Design review of a minibinder against the C15orf40 homolog

The target was the UPF0235 protein C15orf40 homolog from Muroidea.

Target sequence: MPKKAGATSKGKNQTKEPETPPPPTGPVATDSKGFVTIAIHAKPGSKQNAVTDLNTEAVGVAIAAPPSEGEANAELCRYLSKVLDLRKSDVVLDKGGKSREKVVKLLASTTPEEVLEKLRTEAEKK

Starting binder sequence: SEYEMERRLNSIIYDMQYLLDEAKYLKYNGASDYEIKDVLEEIFSILDNRVYELYKEYNSVNSEELYDVIDEAYYIYDSL

Co-folded model of the target and the binder:
């Protein structure tokens, strides 16, 4: 007897299975207005800025700033502007000001592929 | 020293956890949103002062326990 398909696994009362199908674009995507966005898992309070990992859900970023919301967010954007070779004003926090799960939006002409390559290169530094 | 930073950080986390538990107890017992937020704001004050100063002194306070408390405090706060 087949189980009822209850399409209800949306992260509450959820029992642990892999809930979301992987997005086709990974952690760097394009939003509905055409801006490139980066899903970030932020790690403030670190000694050094670093891209620590790249996975399908998010880019892990260690942030050399106090865990205060404002300072950590500002340093994240400054660091990414240097990694991506963009103006500081072109890297903005779109979502997640208080959360370690953040979305950064890029206001410059670029592609998800270029961004991901630069992030990957930064992740390989020591 | 690295051990001194960890001891001081653990003491701070203990104080923040105590406040978080108090906020959860108040919420469970139906306290007003204002009262719950007042306790949570004390956690945020600790973050902005005691944790901030510890980071400035040691240049590192990265702790999953610290972030778990902060995350839960913001989660409750934003739900009110």
């Amino acid at each position: 007897m087949p189980k009822k398909a209850g399409a209800t696994s949306k992260g509450k009362n959820q029992t642990k299975e892999p809930e979301t199908p992987p997005p086709p674009t990974g952690p760097v995507a394009t939003d509905s207005k055409g801006f490139v966005t980066i899903a970030i898992h932020a790690k403030p309070g670190s000694k050094q800025n670093a891209v620590t990992d790249l996975n399908t859900e998010a880019v892990g970023v260690a942030i050399a700033a106090p865990p205060s919301e404002g300072e950590a967010n500002a340093e994240l954007c400054r660091y990414l502007s240097k990694v991506l070779d963009l103006r500081k004003s072109d890297v903005v926090l779109d979502k997640g000001g208080k959360s370690r799960e953040k979305v950064v939006k890029l206001l410059a002409s670029t592609t998800p592929e270029e961004v991901l390559e630069k992030l990957r290169t930064e992740a390989e530094k020591k | 020293s690295e051990y001194e930073m960890e001891r001081r950080l653990n003491s701070i986390i203990y104080d923040m956890q105590y406040l978080l538990d108090e906020a959860k107890y108040l919420k469970y017992n139906g306290a007003s949103d204002y009262e719950i937020k007042d306790v949570l704001e004390e956690i945020f004050s600790i973050l902005d002062n005691r944790v901030y100063e510890l980071y400035k002194e040691y240049n590192s306070v990265n702790s999953e326990e610290l972030y778990d408390v902060i995350d839960e405090a913001y989660y409750i706060y934003d739900s009110l």

Nothing here was measured experimentally; all structures and binding effects are computational predictions.

In the variant with binder edits Val51→Ala and Tyr67→Ile, predicted recognition of the target was poorer. Both edits shrank side chains, on helices 2 and 3 respectively, but neither design could be placed reliably on the target, so no contact explained the loss. The starting design remained the parent, the best design so far.

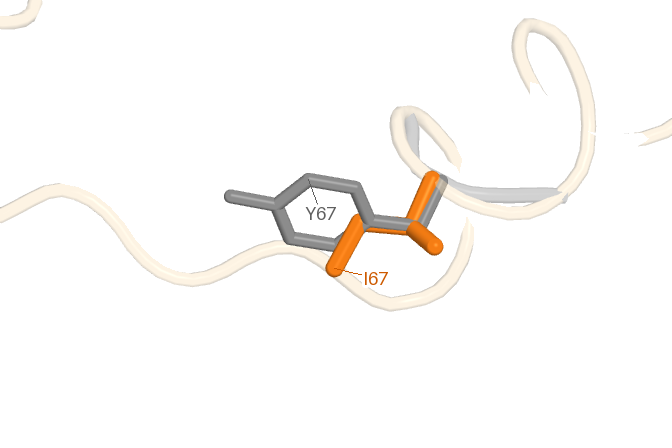
Tyr67→Ile is shown with the old binder laid onto the new pose, the old side chain gray and the new orange; target residues, blue in close-ups, are too distant to appear. Dashes in these pictures mark polar contacts in a single prediction; the text goes by what most predictions agree on, which may be fewer bonds.

Swapping in Asp71→Tyr and Tyr74→Glu gave a weaker predicted binder. The pair exchanged the places of an acid and an aromatic ring on helix 3. The binding mode stayed uncertain, and the edits were dropped.

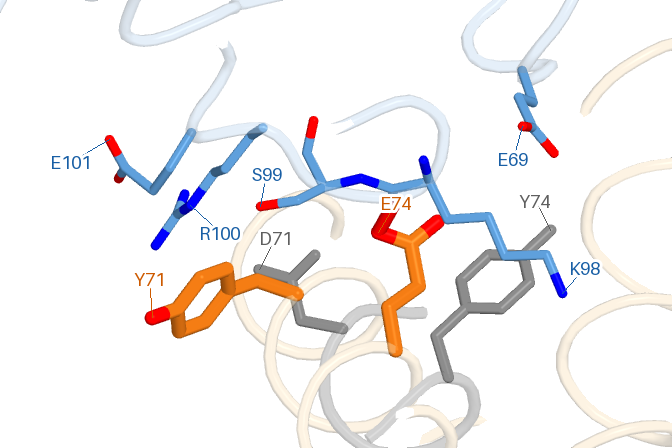
Asp71→Tyr and Tyr74→Glu are shown with target Glu69, Lys98, Ser99, Arg100 and Glu101.

Tyr55→Trp with Tyr74→Glu weakened predicted affinity. This variant enlarged a ring on helix 2 and again replaced one on helix 3 with an acid. Without a dependable model of the complex, neither edit could be singled out.

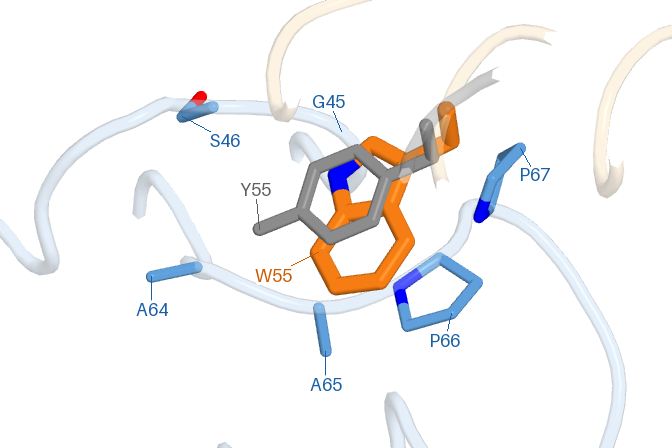
Tyr55→Trp is shown with target Gly45, Ser46 and Ala64 through Pro67.

The binder was altered by Asp48→Glu and Tyr55→Trp, and its predicted grip loosened. Both helix 2 edits added size while keeping similar chemistry, and the binder still had no settled position.

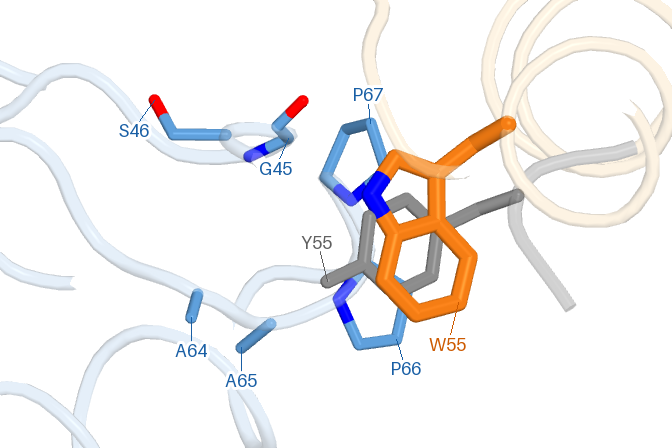
Tyr55→Trp appears beside target Gly45, Ser46 and Ala64 through Pro67.

In the Tyr67→Glu and Tyr74→Phe variant, computed recognition was poorer. Helix 3 traded one ring for a charge and lost the hydroxyl of another, but the placement was too uncertain to show why that mattered.

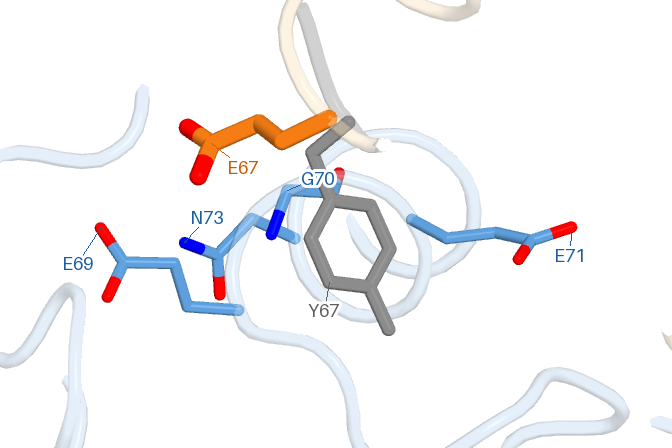
Tyr67→Glu is shown with target Glu69, Gly70, Glu71 and Asn73, the old binder laid onto the new pose.

Introducing Asp48→His and Lys56→Val left a weaker predicted binder. Helix 2 gave up an acid and a base, again with no trustworthy contacts to interpret. The starting design was still the parent.

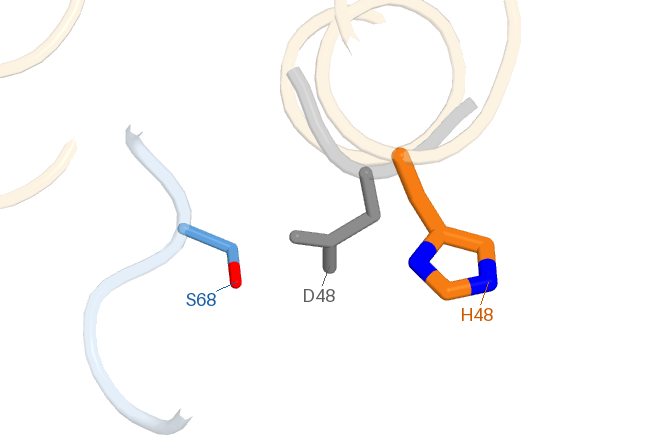
Asp48→His is shown with target Ser68.

Phe44→Asp with Asn62→Asp greatly improved predicted affinity, and this variant became the parent. The complex was now well defined. On binder helix 2, Asp44 formed a salt bridge with target Lys98, suggesting that an acid suited this spot better than a hydrophobic ring. In the binder loop, Asp62 made a backbone-to-backbone hydrogen bond with target Gly45. That bond did not itself require an acid, and the edits' contributions could not be separated.

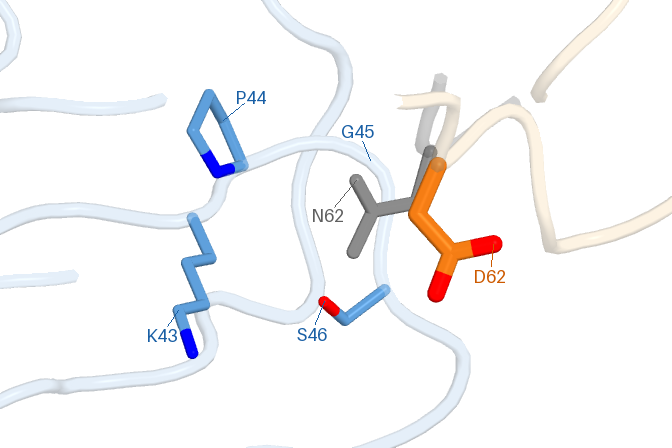
Asn62→Asp is shown with target Lys43, Pro44, Gly45 and Ser46.

The binder was changed by Tyr18→Lys and Ser60→Ala, and its modelled grip tightened. Position 18, on helix 1, had no persistent target contact before or after. Loop residue Ser60 had rested against target Lys47, whereas Ala60 only grazed Lys47 and Gly45. These contacts did not explain the gain. Both edits were carried forward.

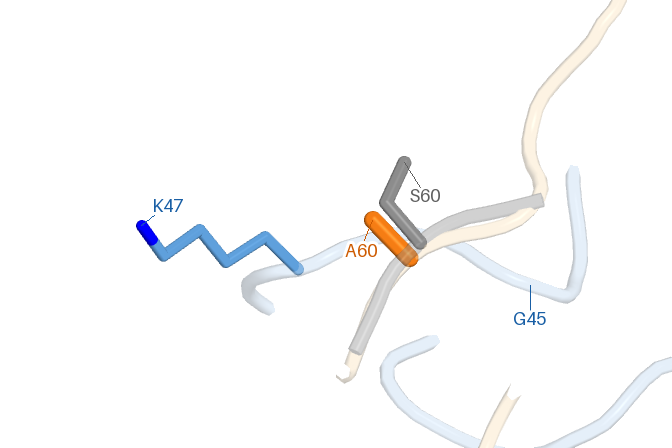
Ser60→Ala is shown with target Gly45 and Lys47.

In the Tyr52→Arg and Asp71→Tyr variant, predicted recognition was far poorer. Binder Tyr52 had lain against target Pro66 and Glu71, hydrogen bonding to the latter; Arg52 offered only a salt bridge to Glu71. Binder Tyr71 lay along target Lys98, Ser99 and Arg100 but gave up the salt bridge to Arg100, which paired with binder Glu64 instead. Binder Asp44 also lost its bridge to Lys98, Asp48 its hydrogen bond to target Ser68, and Val61 its packing against target Gly45. The new charge pairs apparently could not repay these losses.

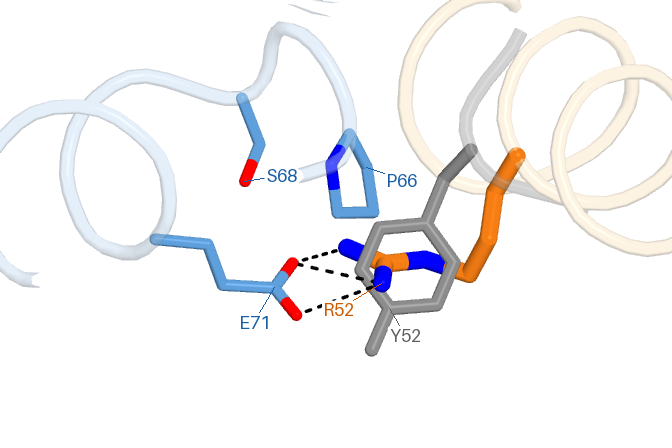
Tyr52→Arg is shown with target Pro66, Ser68 and Glu71.

Swapping in Leu47→Tyr and Tyr67→Asp left a much weaker predicted binder, with no reliable placement. Binder Leu47 had only brushed target Pro67, but Tyr67 had nestled against target Lys43, Pro44 and Arg100 and hydrogen bonded to the Pro44 backbone. A short acid probably could not replace that ring even among basic neighbours, though bulk at binder position 47 may also have hurt.

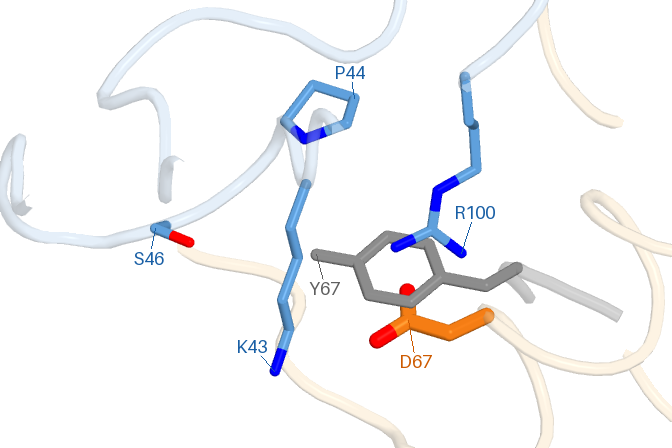
Tyr67→Asp is shown with target Lys43, Pro44, Ser46 and Arg100.

Glu6→Arg with Ala60→Gly sharply weakened predicted affinity and left the binding mode unresolved. Binder Glu6 had made no lasting target contact, and Ala60 only light ones with target Gly45 and Lys47. Glycine may have made the binder loop too flexible, but the contacts alone gave no answer.

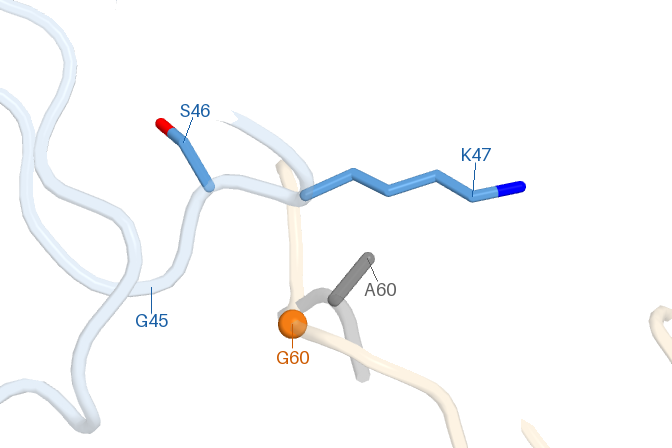
Ala60→Gly is shown with target Gly45, Ser46 and Lys47, the variant laid onto the parent's pose.

The binder was altered by Ala60→Val and Leu66→Gln, and its computed grip loosened greatly. Val60 pressed against target Lys47, while Gln66, like the leucine, skimmed target Pro67. Elsewhere, binder Asp48 lost its hydrogen bond to target Ser68, and binder Asp62 and Ile70 lost their packing against target Ser46 and Arg100, respectively. A branched loop residue or a newly polar helix residue may have disturbed the fit.

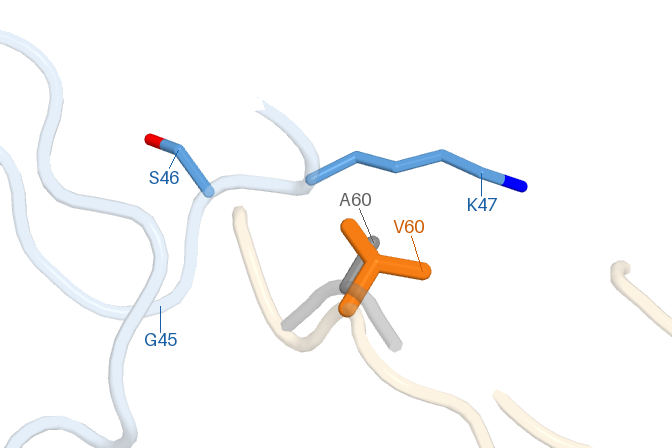
Ala60→Val is shown with target Gly45, Ser46 and Lys47.

In the Glu6→Arg and Ile70→Met variant, predicted recognition was better, and both edits passed into the parent. Binder Ile70 had contacted target Arg100; the longer, flexible Met70 reached target Pro67 as well. Arg6 made no steady target contact, so the added packing was the likelier cause, though it was not tested alone. The tolerance of Arg6 here also pointed to Gly60 in the earlier loss.

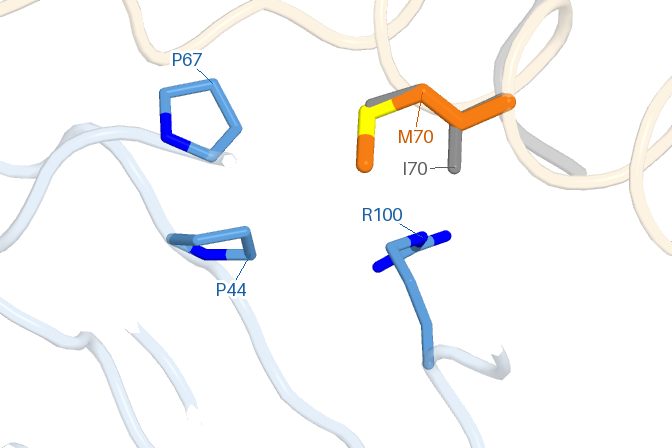
Ile70→Met is shown with target Pro44, Pro67 and Arg100.

Introducing Leu47→Lys and Leu66→Phe gave a far weaker predicted binder. Both leucines had lightly touched target Pro67, and both replacements sat more firmly against it. Binder Lys47 also hydrogen bonded to its backbone and formed a salt bridge with target Glu69. However, the binder shifted. Its Tyr52 gained contact with target Ser68, but Asp48 lost its bond to that serine, Tyr67 its bond to the target Lys43 backbone, and Met70 its contact with Pro67. The local gains seemed to cost the wider fit.

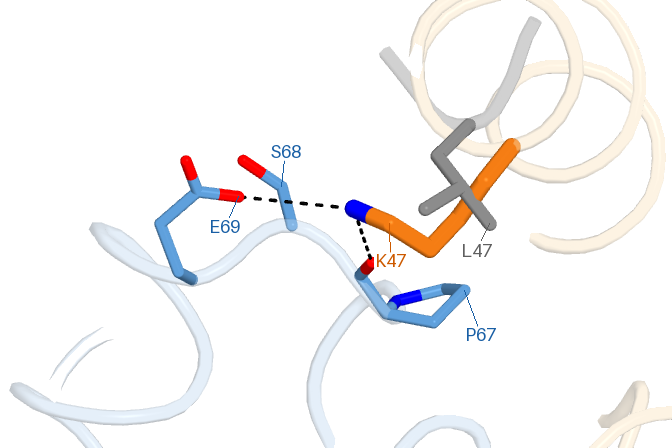
Leu47→Lys is shown with target Pro67, Ser68 and Glu69.

Val61→Asn with Tyr77→Gln weakened predicted affinity. Binder Asn61 kept the backbone hydrogen bond to target Gly45 but lost valine's packing against Gly45 and Pro67. Binder Gln77 hydrogen bonded to target Lys98, where the ring had lain against it. Target Ser68 again gained contact with binder Tyr52 and lost its bond to Asp48. The amides were probably poor substitutes for nonpolar surface at one or both positions.

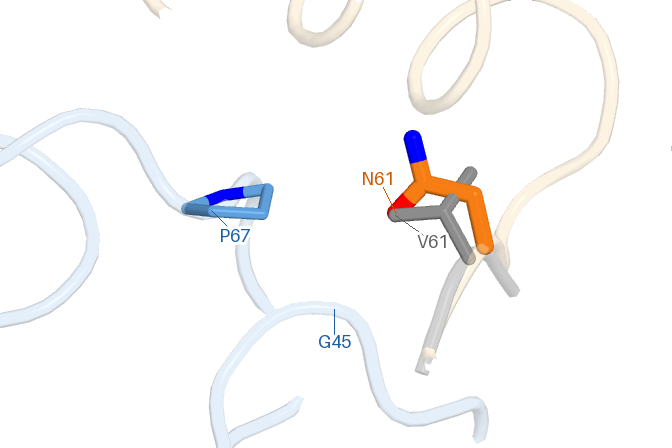
Val61→Asn is shown with target Gly45 and Pro67.

The binder was changed by Val61→Arg and Asp62→Gln, and its predicted grip became much looser. Both original residues had bonded backbone to backbone with target Gly45, and the variant had no dependable placement. Longer side chains may have kept the loop from approaching closely enough.

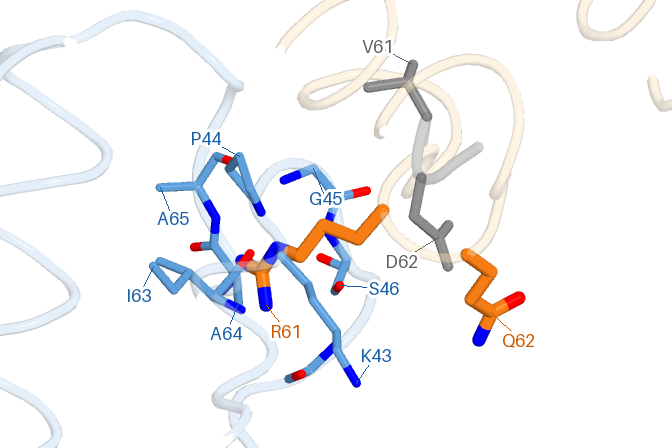
Val61→Arg and Asp62→Gln are shown on the parent's pose, with target residues including Lys43 through Ser46 and Ile63 through Ala65.

In the Tyr67→Met and Met70→Ser variant, computed recognition was far poorer, and the complex became uncertain. Methionine could not reproduce the tyrosine hydroxyl, the likely link to the backbone of target Lys43 and Pro44. Serine was probably too short to span target Pro67 and Arg100. Either loss could have mattered.

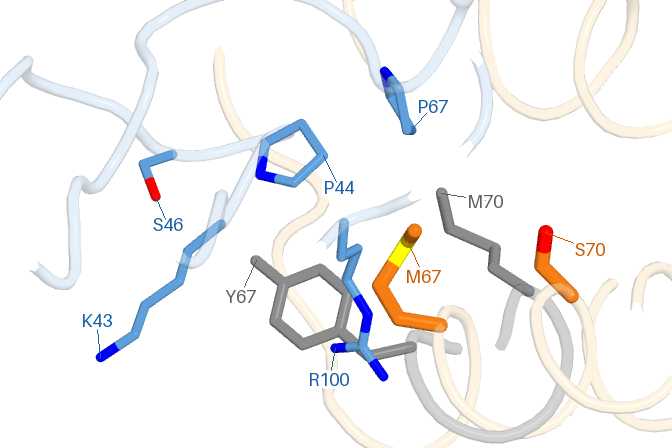
Tyr67→Met and Met70→Ser are shown with target Lys43, Pro44, Ser46, Pro67 and Arg100.

Swapping in Tyr52→Asn and Tyr55→Ser left a much weaker predicted binder. Asn52 still met target Pro66 and hydrogen bonded to Ser68 and Glu71. Binder Tyr55 had covered target Gly45, Ala65 and Pro66 and bonded to the backbone of Ser46 and Ala65, whereas Ser55 kept only Pro66. Binder Asp48 also lost its bond to Ser68, and Val61 its packing against Gly45. Removing the Tyr55 ring looked the more costly edit, though it was not isolated.

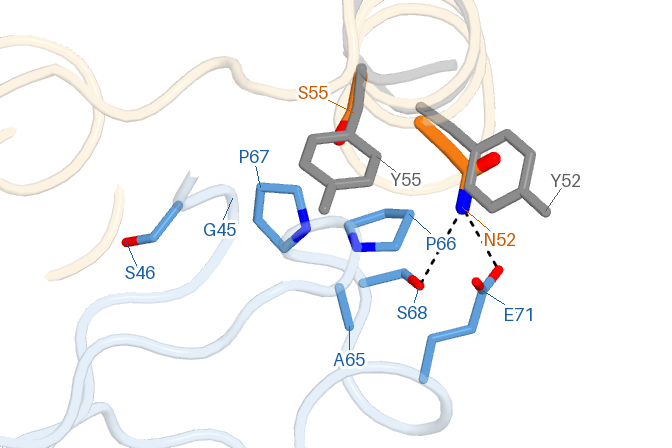
Tyr52→Asn and Tyr55→Ser are shown with target Gly45, Ser46, Ala65 through Ser68, and Glu71.

The best design was the last parent, carrying Glu6→Arg, Tyr18→Lys, Phe44→Asp, Ser60→Ala, Asn62→Asp and Ile70→Met. It was predicted to bind far better than the start, with a confidently modelled interface.

Final binder sequence: SEYEMRRRLNSIIYDMQKLLDEAKYLKYNGASDYEIKDVLEEIDSILDNRVYELYKEYNAVDSEELYDVMDEAYYIYDSL

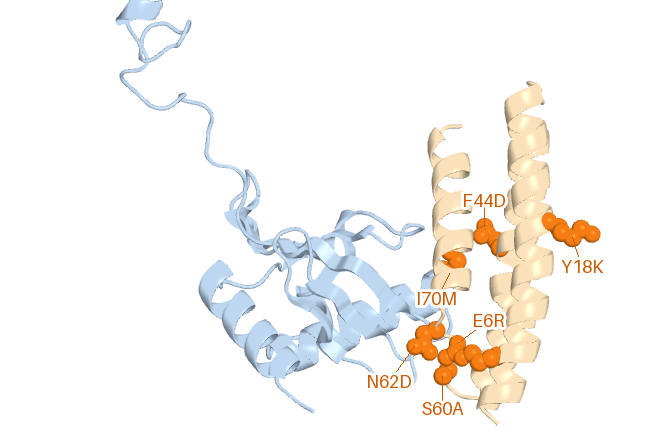
The final complex is shown with the target pale blue, the binder pale orange and side chains that differ from the start as orange spheres.

The predictions favored a binder that covered the target's loops with rings and nonpolar side chains and met its basic residues with acids. On binder helix 2, that meant Val51 against target Pro67, Tyr52 against Pro66 and Glu71, and Tyr55 across Gly45, Ala65 and Pro66. On binder helix 3, it meant Tyr67 bonding to the backbone of target Lys43 and Pro44, a flexible Met70 between Pro67 and Arg100, and Tyr74 and Tyr77 along Lys98. Binder Asp44, Asp48 and Asp71 paired with target Lys98, Ser68 and Arg100, respectively. The favored binder loop had a small Ala60 beside target Lys47, followed by a nonpolar Val61 and a short Asp62 whose backbones bonded to target Gly45.

Because edits came in pairs, preferences at single positions remained inferences. The predictions disfavored replacing the interface tyrosines, putting glycine or valine at binder position 60, lengthening the side chains at 61 and 62, and trading the leucines at 47 and 66 for bulkier or polar residues. They favored added contacts when the existing ones stayed in place.